Researcher: The target is the UPF0102 protein HMPREF9144_0861, or possibly one domain of it. The site spans a helix, neighbouring strands and loops near the chain's end, and the binder is a 94-residue miniprotein.

Target sequence: MGKKPYLCGTIRTDKLFTFIFQQPIISNSMALHNETGKWGEQIACEYLMREGYRIVERDWKYGQRDIDIVAIENDVYIFVEVKTRRNERFANADTAVTPQKIRSISIAANAYIKGHCLDREIRFDIITIVGMPDKYEIRHVKDAFLPFI

Starting binder: ESEEDRAIAAGIREGYEEVEEEGYEPLDEEEYEAYAMLVRLSLRRRLREYARELRRARGEDDDDDDIEALGLSPEDLRELYRLKFKQVLRALFQ

A model of the two together, with the target as the first chain:
Amino acid sequence: MGKKPYLCGTIRTDKLFTFIFQQPIISNSMALHNETGKWGEQIACEYLMREGYRIVERDWKYGQRDIDIVAIENDVYIFVEVKTRRNERFANADTAVTPQKIRSISIAANAYIKGHCLDREIRFDIITIVGMPDKYEIRHVKDAFLPFI
Amino acid sequence: ESEEDRAIAAGIREGYEEVEEEGYEPLDEEEYEAYAMLVRLSLRRRLREYARELRRARGEDDDDDDIEALGLSPEDLRELYRLKFKQVLRALFQ
Repeated sequence: MGKKPYLCGTIRTDKLFTFIFQQPIISNSMALHNETGKWGEQIACEYLMREGYRIVERDWKYGQRDIDIVAIENDVYIFVEVKTRRNERFANADTAVTPQKIRSISIAANAYIKGHCLDREIRFDIITIVGMPDKYEIRHVKDAFLPFI
Repeated sequence: ESEEDRAIAAGIREGYEEVEEEGYEPLDEEEYEAYAMLVRLSLRRRLREYARELRRARGEDDDDDDIEALGLSPEDLRELYRLKFKQVLRALFQ
């Protein structure tokens, strides 16, 4: 039985569907082996503050789950996953978040929203820091969770 | 709790049930609540962005991000959220 015929107003919503369903997708949902580094998270926080974000949480925990950074941009709560890479050779192939990580971040973000009684819009971002503490490159992918966009 | 909110919740539930019928692994309650919340809040933001772009393209003042300007009925919202939730779940189960 057809479930999506005339009720969605095809003429009026053609551009809406394109906007909603064909958004740029961070299609790197590979399982990735990440280096853990507190220095990358500090760099990401400093970057976000320079870009005008307000940092409201760092390393926020919900059981065994963590959110690296919670920030605010224009009244939108931004949940940020920080990835650190020491070697440029792997940086271009290694920008995705695994489905297991997406599950973990999603559950933690929901708990954060409920626990703080937030009635705000949200976004998920990935920041990848490539290099060493004294010489690095920042890659910021906004709206990064492929299935949610 | 508005008629729109009920339509959105129904759409998400229907989308989930359709994916489950396709043979994907069922979500536990915590997973369902998290993914449903994320889709609600993320898609609402995208709809407001689209409304602003539409008004800007027509040369109107874009300080108003009223989603009602999109003319989406509760049934349109139900269908949109159903399709989006299915898209999200299928991507996660891959």

Modeller: Every structure and binding outcome here is computed, not measured. Each variant is compared with the template, the best design so far.

Researcher: The binder's Glu33, in helix 2, forms a salt bridge with the target's Lys114. Where does E33D stand against the starting design?

Modeller: Ahead in predicted binding, so it becomes the template. Asp33 keeps the salt bridge. The contacts don't explain the gain, though a shorter side chain may lose less freedom on pairing.

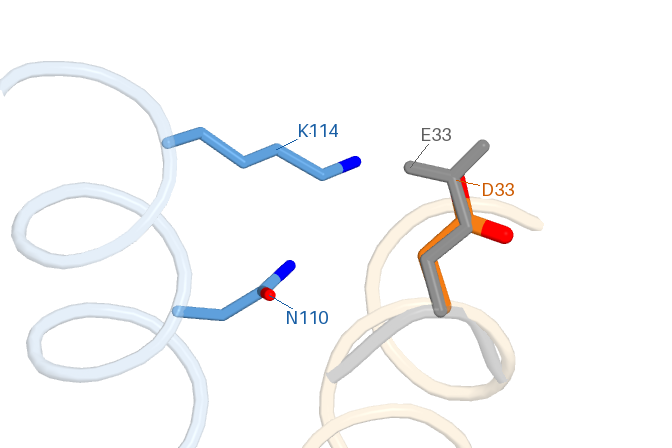
E33D beside the target's Asn110 and Lys114, with the old side chain gray, the new one orange and target residues blue. Here and below, any dashes link polar atoms that lie close in one sampled model; the text follows the consensus of the predictions, so the two can differ.

Researcher: Tyr50, in binder helix 2, rests against the target's Lys15, Leu16 and Phe19 and hydrogen-bonds to Leu16's backbone. Would Y50F help or hurt?

Modeller: Neither, really, in the prediction, so the template stays. Phe50 keeps the packing without the hydrogen bond, and binder Arg46 loses its salt bridge to the target's Asp143. The hydroxyl seems dispensable.

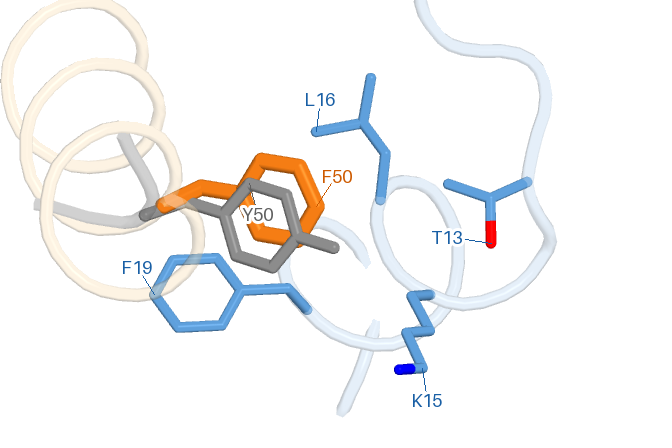
Y50F with the target's Thr13, Lys15, Leu16 and Phe19.

Researcher: Binder Asp33 pairs with the target's Lys114. Tell me plainly whether D33N helps or harms.

Modeller: It harms predicted binding and is dropped. Asn33 only grazes the target's Asn110 and Lys114. It is about aspartate's size but neutral, so the charge probably matters.

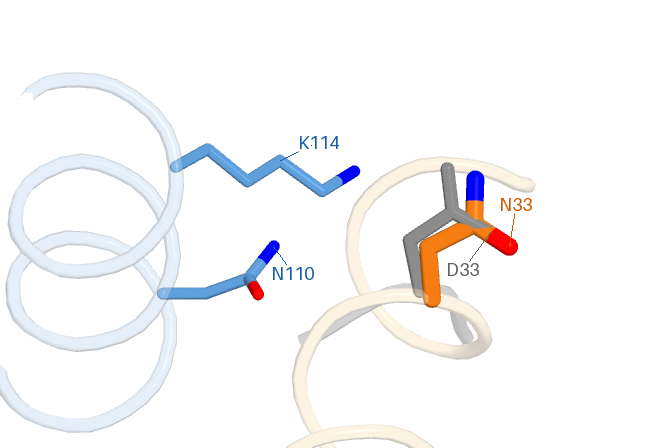
D33N with the target's Asn110 and Lys114.

Researcher: Leu41, in binder helix 2, lies against the target's Ile113 and Ile122. Where does L41N stand?

Modeller: Ahead of the template by prediction, so it carries forward with E33D. Asn41 still touches Ile122 and now hydrogen-bonds to its backbone, while binder Met37 picks up both isoleucines. Some contacts go, including binder Asp28's salt bridge to the target's Arg103. The amide probably satisfies an exposed strand backbone, which leucine cannot.

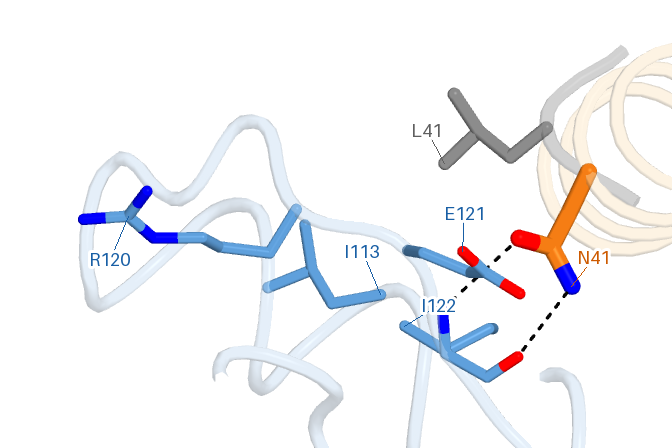
L41N with the target's Ile113, Arg120, Glu121 and Ile122.

Researcher: Lys84, in binder helix 3, touches the target's Phe21 and Ile149 and hydrogen-bonds to Ile149's backbone. Would K84N help or hurt?

Modeller: It is predicted to hurt badly, so Lys84 stays. No reliable bound arrangement emerges. Asparagine may be too short to reach the target's chain end, and it lacks lysine's charge.

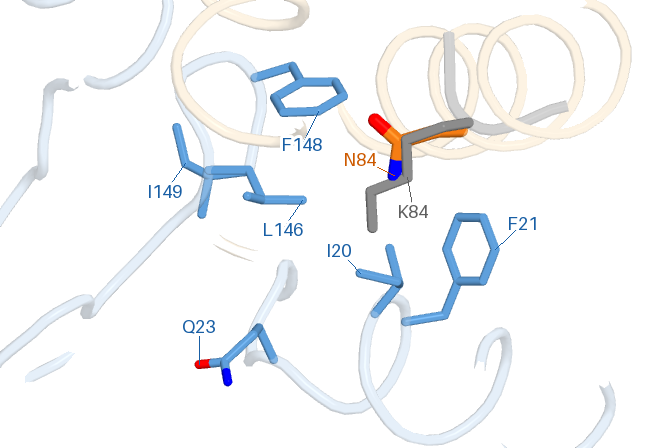
K84N with the target's Ile20, Phe21, Gln23, Leu146, Phe148 and Ile149.

Researcher: Glu30, in binder helix 2, hydrogen-bonds to the target's Tyr62 and leans on that ring and Ile107. Plainly, does E30Y help or harm?

Modeller: It greatly harms predicted binding and is discarded. The binder has no dependable placement, so I can only suggest that a large, rigid ring crowds this spot.

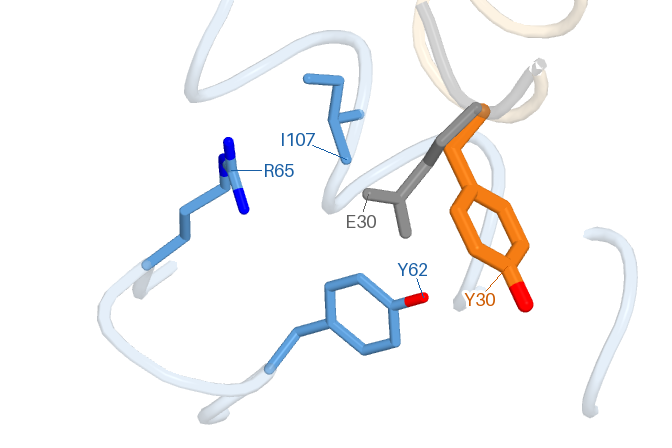
E30Y laid onto the earlier design's pose, with the target's Tyr62, Arg65 and Ile107.

Researcher: Leu83, in binder helix 3, touches the target's Phe21. How does L83Y compare with the template?

Modeller: It comes out ahead in predicted binding and joins E33D and L41N in the template. Tyr83 itself makes no lasting target contact. The binder shifts, bringing its Met37 against the target's Ser106 and Phe124, and its Leu38 against Phe145. The benefit is probably indirect, through better seating of helix 2.

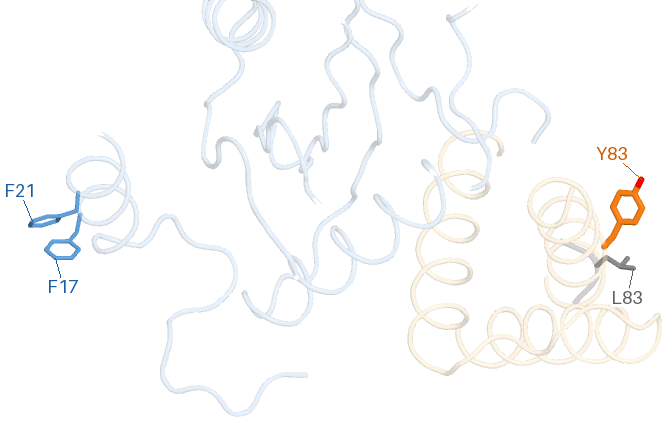
L83Y with the target's Phe17 and Phe21.

Researcher: Leu38, in binder helix 2, sits against the target's Phe124, Phe145 and Leu146. Would L38Q help or hurt?

Modeller: Hurt, severely, in the prediction, so the template stands. No trustworthy complex emerges. Burying an amide among these nonpolar side chains would likely cost it its water without supplying hydrogen-bond partners.

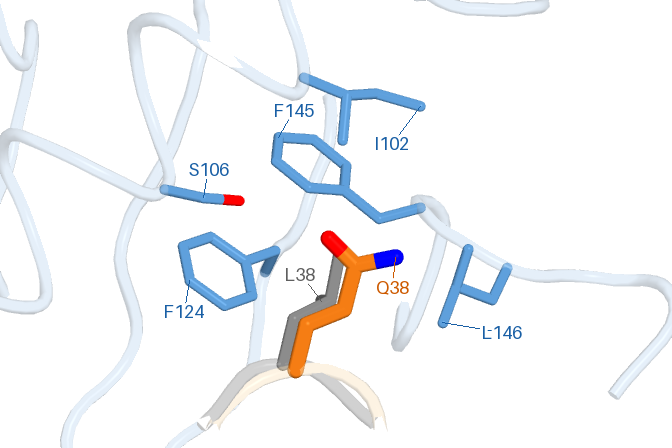
L38Q laid onto the earlier design's pose, with the target's Ile102, Ser106, Phe124, Phe145 and Leu146.

Researcher: Binder Glu30 still hydrogen-bonds to the target's Tyr62 and touches Ile107. Tell me plainly whether E30L helps or harms.

Modeller: Neither, really, as modelled, so Glu30 remains. Leu30 touches only Ile107, and binder Lys84 loses contact with the target's Ile149. Since leucine is tolerated and tyrosine is not, size or shape seems more important than the hydrogen bond.

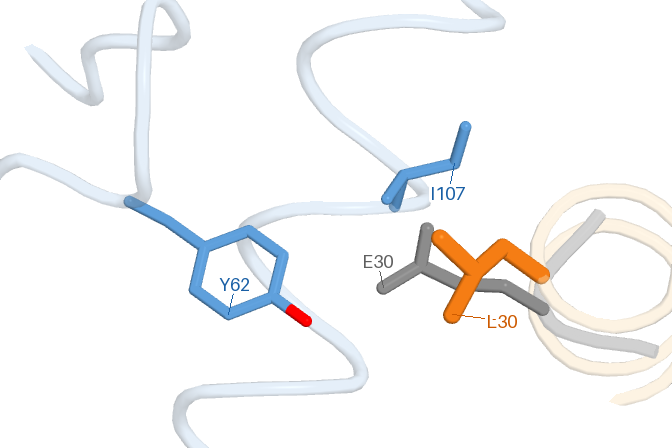
E30L with the target's Tyr62 and Ile107.

Researcher: Where does L38F stand, replacing the binder leucine that meets the target's Phe124, Phe145 and Leu146?

Modeller: Behind the template in predicted binding, so it is set aside. Phe38 keeps Phe124 and Phe145 and trades Leu146 for Ile102 and Ile149. Despite gains elsewhere, binder Glu31 loses its salt bridge to the target's Arg103, and binder Met37 leaves Phe124. The ring probably suits this greasy patch better than glutamine, but is bulky enough to disturb its neighbours.

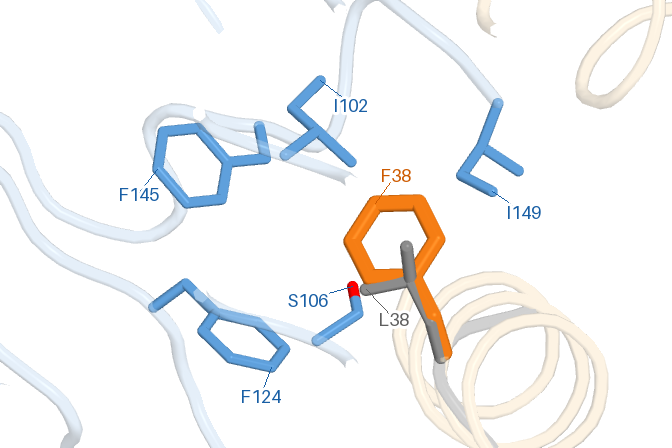
L38F with the old binder laid onto the new pose, showing the target's Ile102, Ser106, Phe124, Phe145 and Ile149.

Researcher: Arg48, in binder helix 2, forms a salt bridge with the target's Glu121. Would R48F help or hurt?

Modeller: The prediction is that it hurts a great deal, so Arg48 stays. Phe48 finds no steady partner and the binder moves, gaining some packing but breaking its Glu31 salt bridge to the target's Arg103. The charge pair with Glu121 may help hold the helix in register.

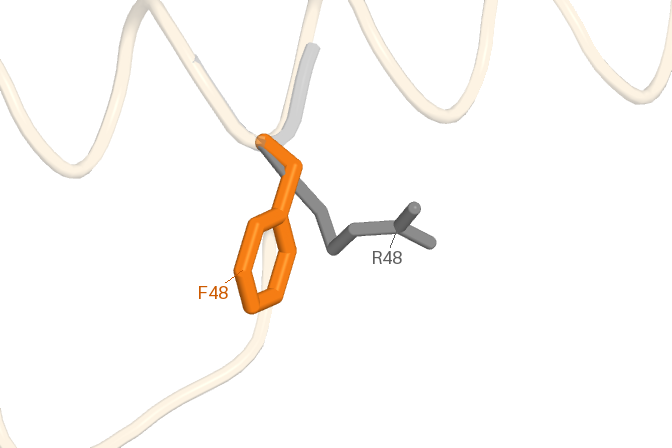
R48F with the old binder laid onto the new pose, and no target residue near enough to draw.

Researcher: Gln87, in binder helix 3, rests on the target's Phe148. Plainly, does Q87Y help or harm?

Modeller: It harms modelled binding heavily and is not kept. Tyr87 meets the target's Phe21 instead, and the binder shifts. Its Met37 leaves the target's Phe124, and its Leu38 leaves Phe145 and Leu146. The new contacts apparently cannot replace that central packing.

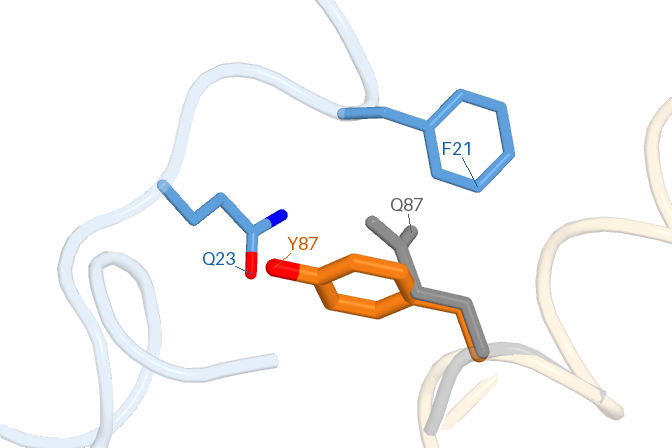
Q87Y with the old binder laid onto the new pose, showing the target's Phe21 and Gln23.

Researcher: Binder Asn41 touches the target's Ile122 and hydrogen-bonds to its backbone. Where does N41Q stand?

Modeller: Level with the template by prediction, so Asn41 stays. Gln41 keeps the hydrogen bond and also touches the target's Glu121, while binder Glu49 comes near the like-charged target Asp143. Either amide seems able to serve this backbone.

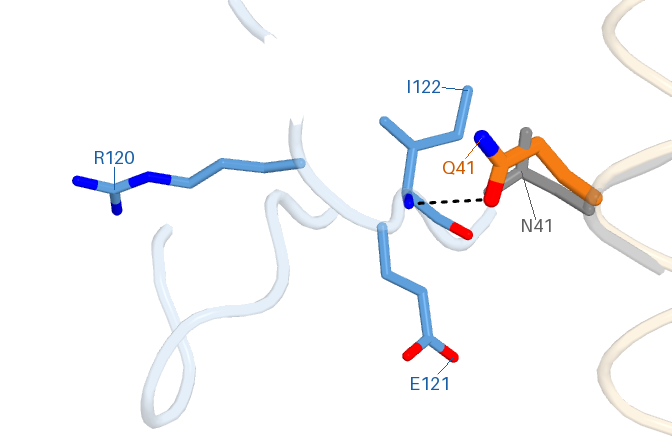
N41Q with the target's Arg120, Glu121 and Ile122.

Researcher: Leu92, in binder helix 3, lies against the target's Pro99 and Ile102. Would L92M help or hurt?

Modeller: Neither, really, in computed binding, and the template is unchanged. Met92 covers the same residues, and binder Glu49 again nears the target's Asp143. A nonpolar side chain of about this size appears sufficient.

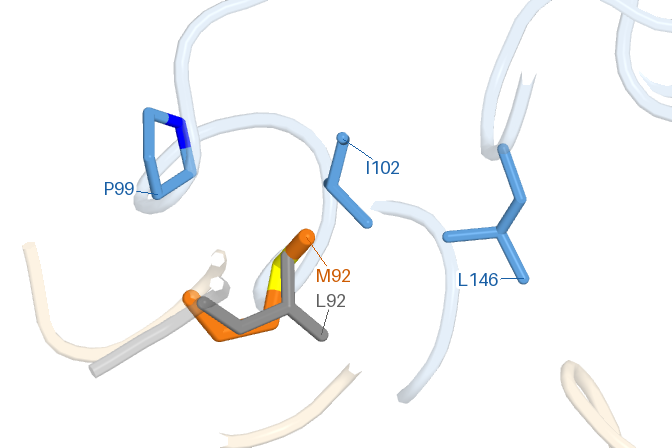
L92M with the target's Pro99, Ile102 and Leu146.

Researcher: Arg45, in binder helix 2, forms salt bridges with the target's Glu121 and Asp143, hydrogen-bonds to Ile122's backbone and lies along Arg123. Tell me plainly whether R45Y helps or harms.

Modeller: It sharply harms predicted binding, so Arg45 stays. Tyr45 touches the target's Val76, Glu121 and Arg123 and hydrogen-bonds to Arg123, but the salt bridges vanish. Binder Met37 and Leu38 also lose the target's Phe124 and Phe145, respectively. A neutral ring probably cannot replace a positive charge between acids.

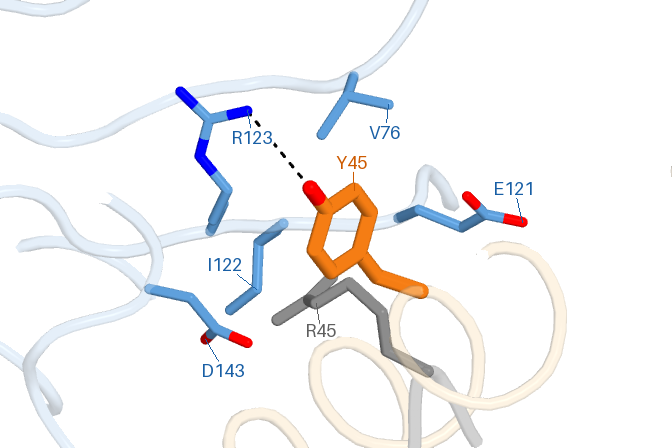
R45Y with the target's Val76, Glu121, Ile122, Arg123 and Asp143.

Researcher: Which design is best overall?

Modeller: The one carrying the mutations E33D, L41N and L83Y. It is predicted to bind far better than the start, with a confidently modelled interface.

Final binder: ESEEDRAIAAGIREGYEEVEEEGYEPLDEEEYDAYAMLVRNSLRRRLREYARELRRARGEDDDDDDIEALGLSPEDLRELYRYKFKQVLRALFQ

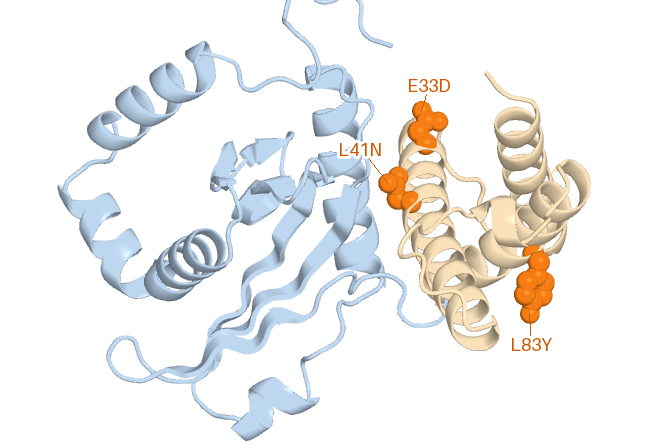
The final complex, with the target pale blue, the binder pale orange and side chains that differ from the start as orange spheres.

Researcher: What does this target want from a binder?

Modeller: The predictions favor a nonpolar centre with matched charges around it. Binder Met37 and Leu38 cover the target's Phe124 region, with leucine preferred at 38 over glutamine or phenylalanine. Binder position 41 suits an amide that reaches the backbone of target Ile122. Binder Arg45 and Arg48 answer the target's acids around Glu121, while an acid at 33, preferably aspartate, pairs with the target's Lys114.

In binder helix 3, they favor keeping Lys84 and Gln87 against the target's chain end, leucine or methionine at 92, and tyrosine at 83, apparently for its effect on the pose. They argue against neutralising the charges at binder positions 33, 45 and 48, shortening Lys84 to asparagine, or putting the aromatic rings tried at 30, 45, 48 or 87.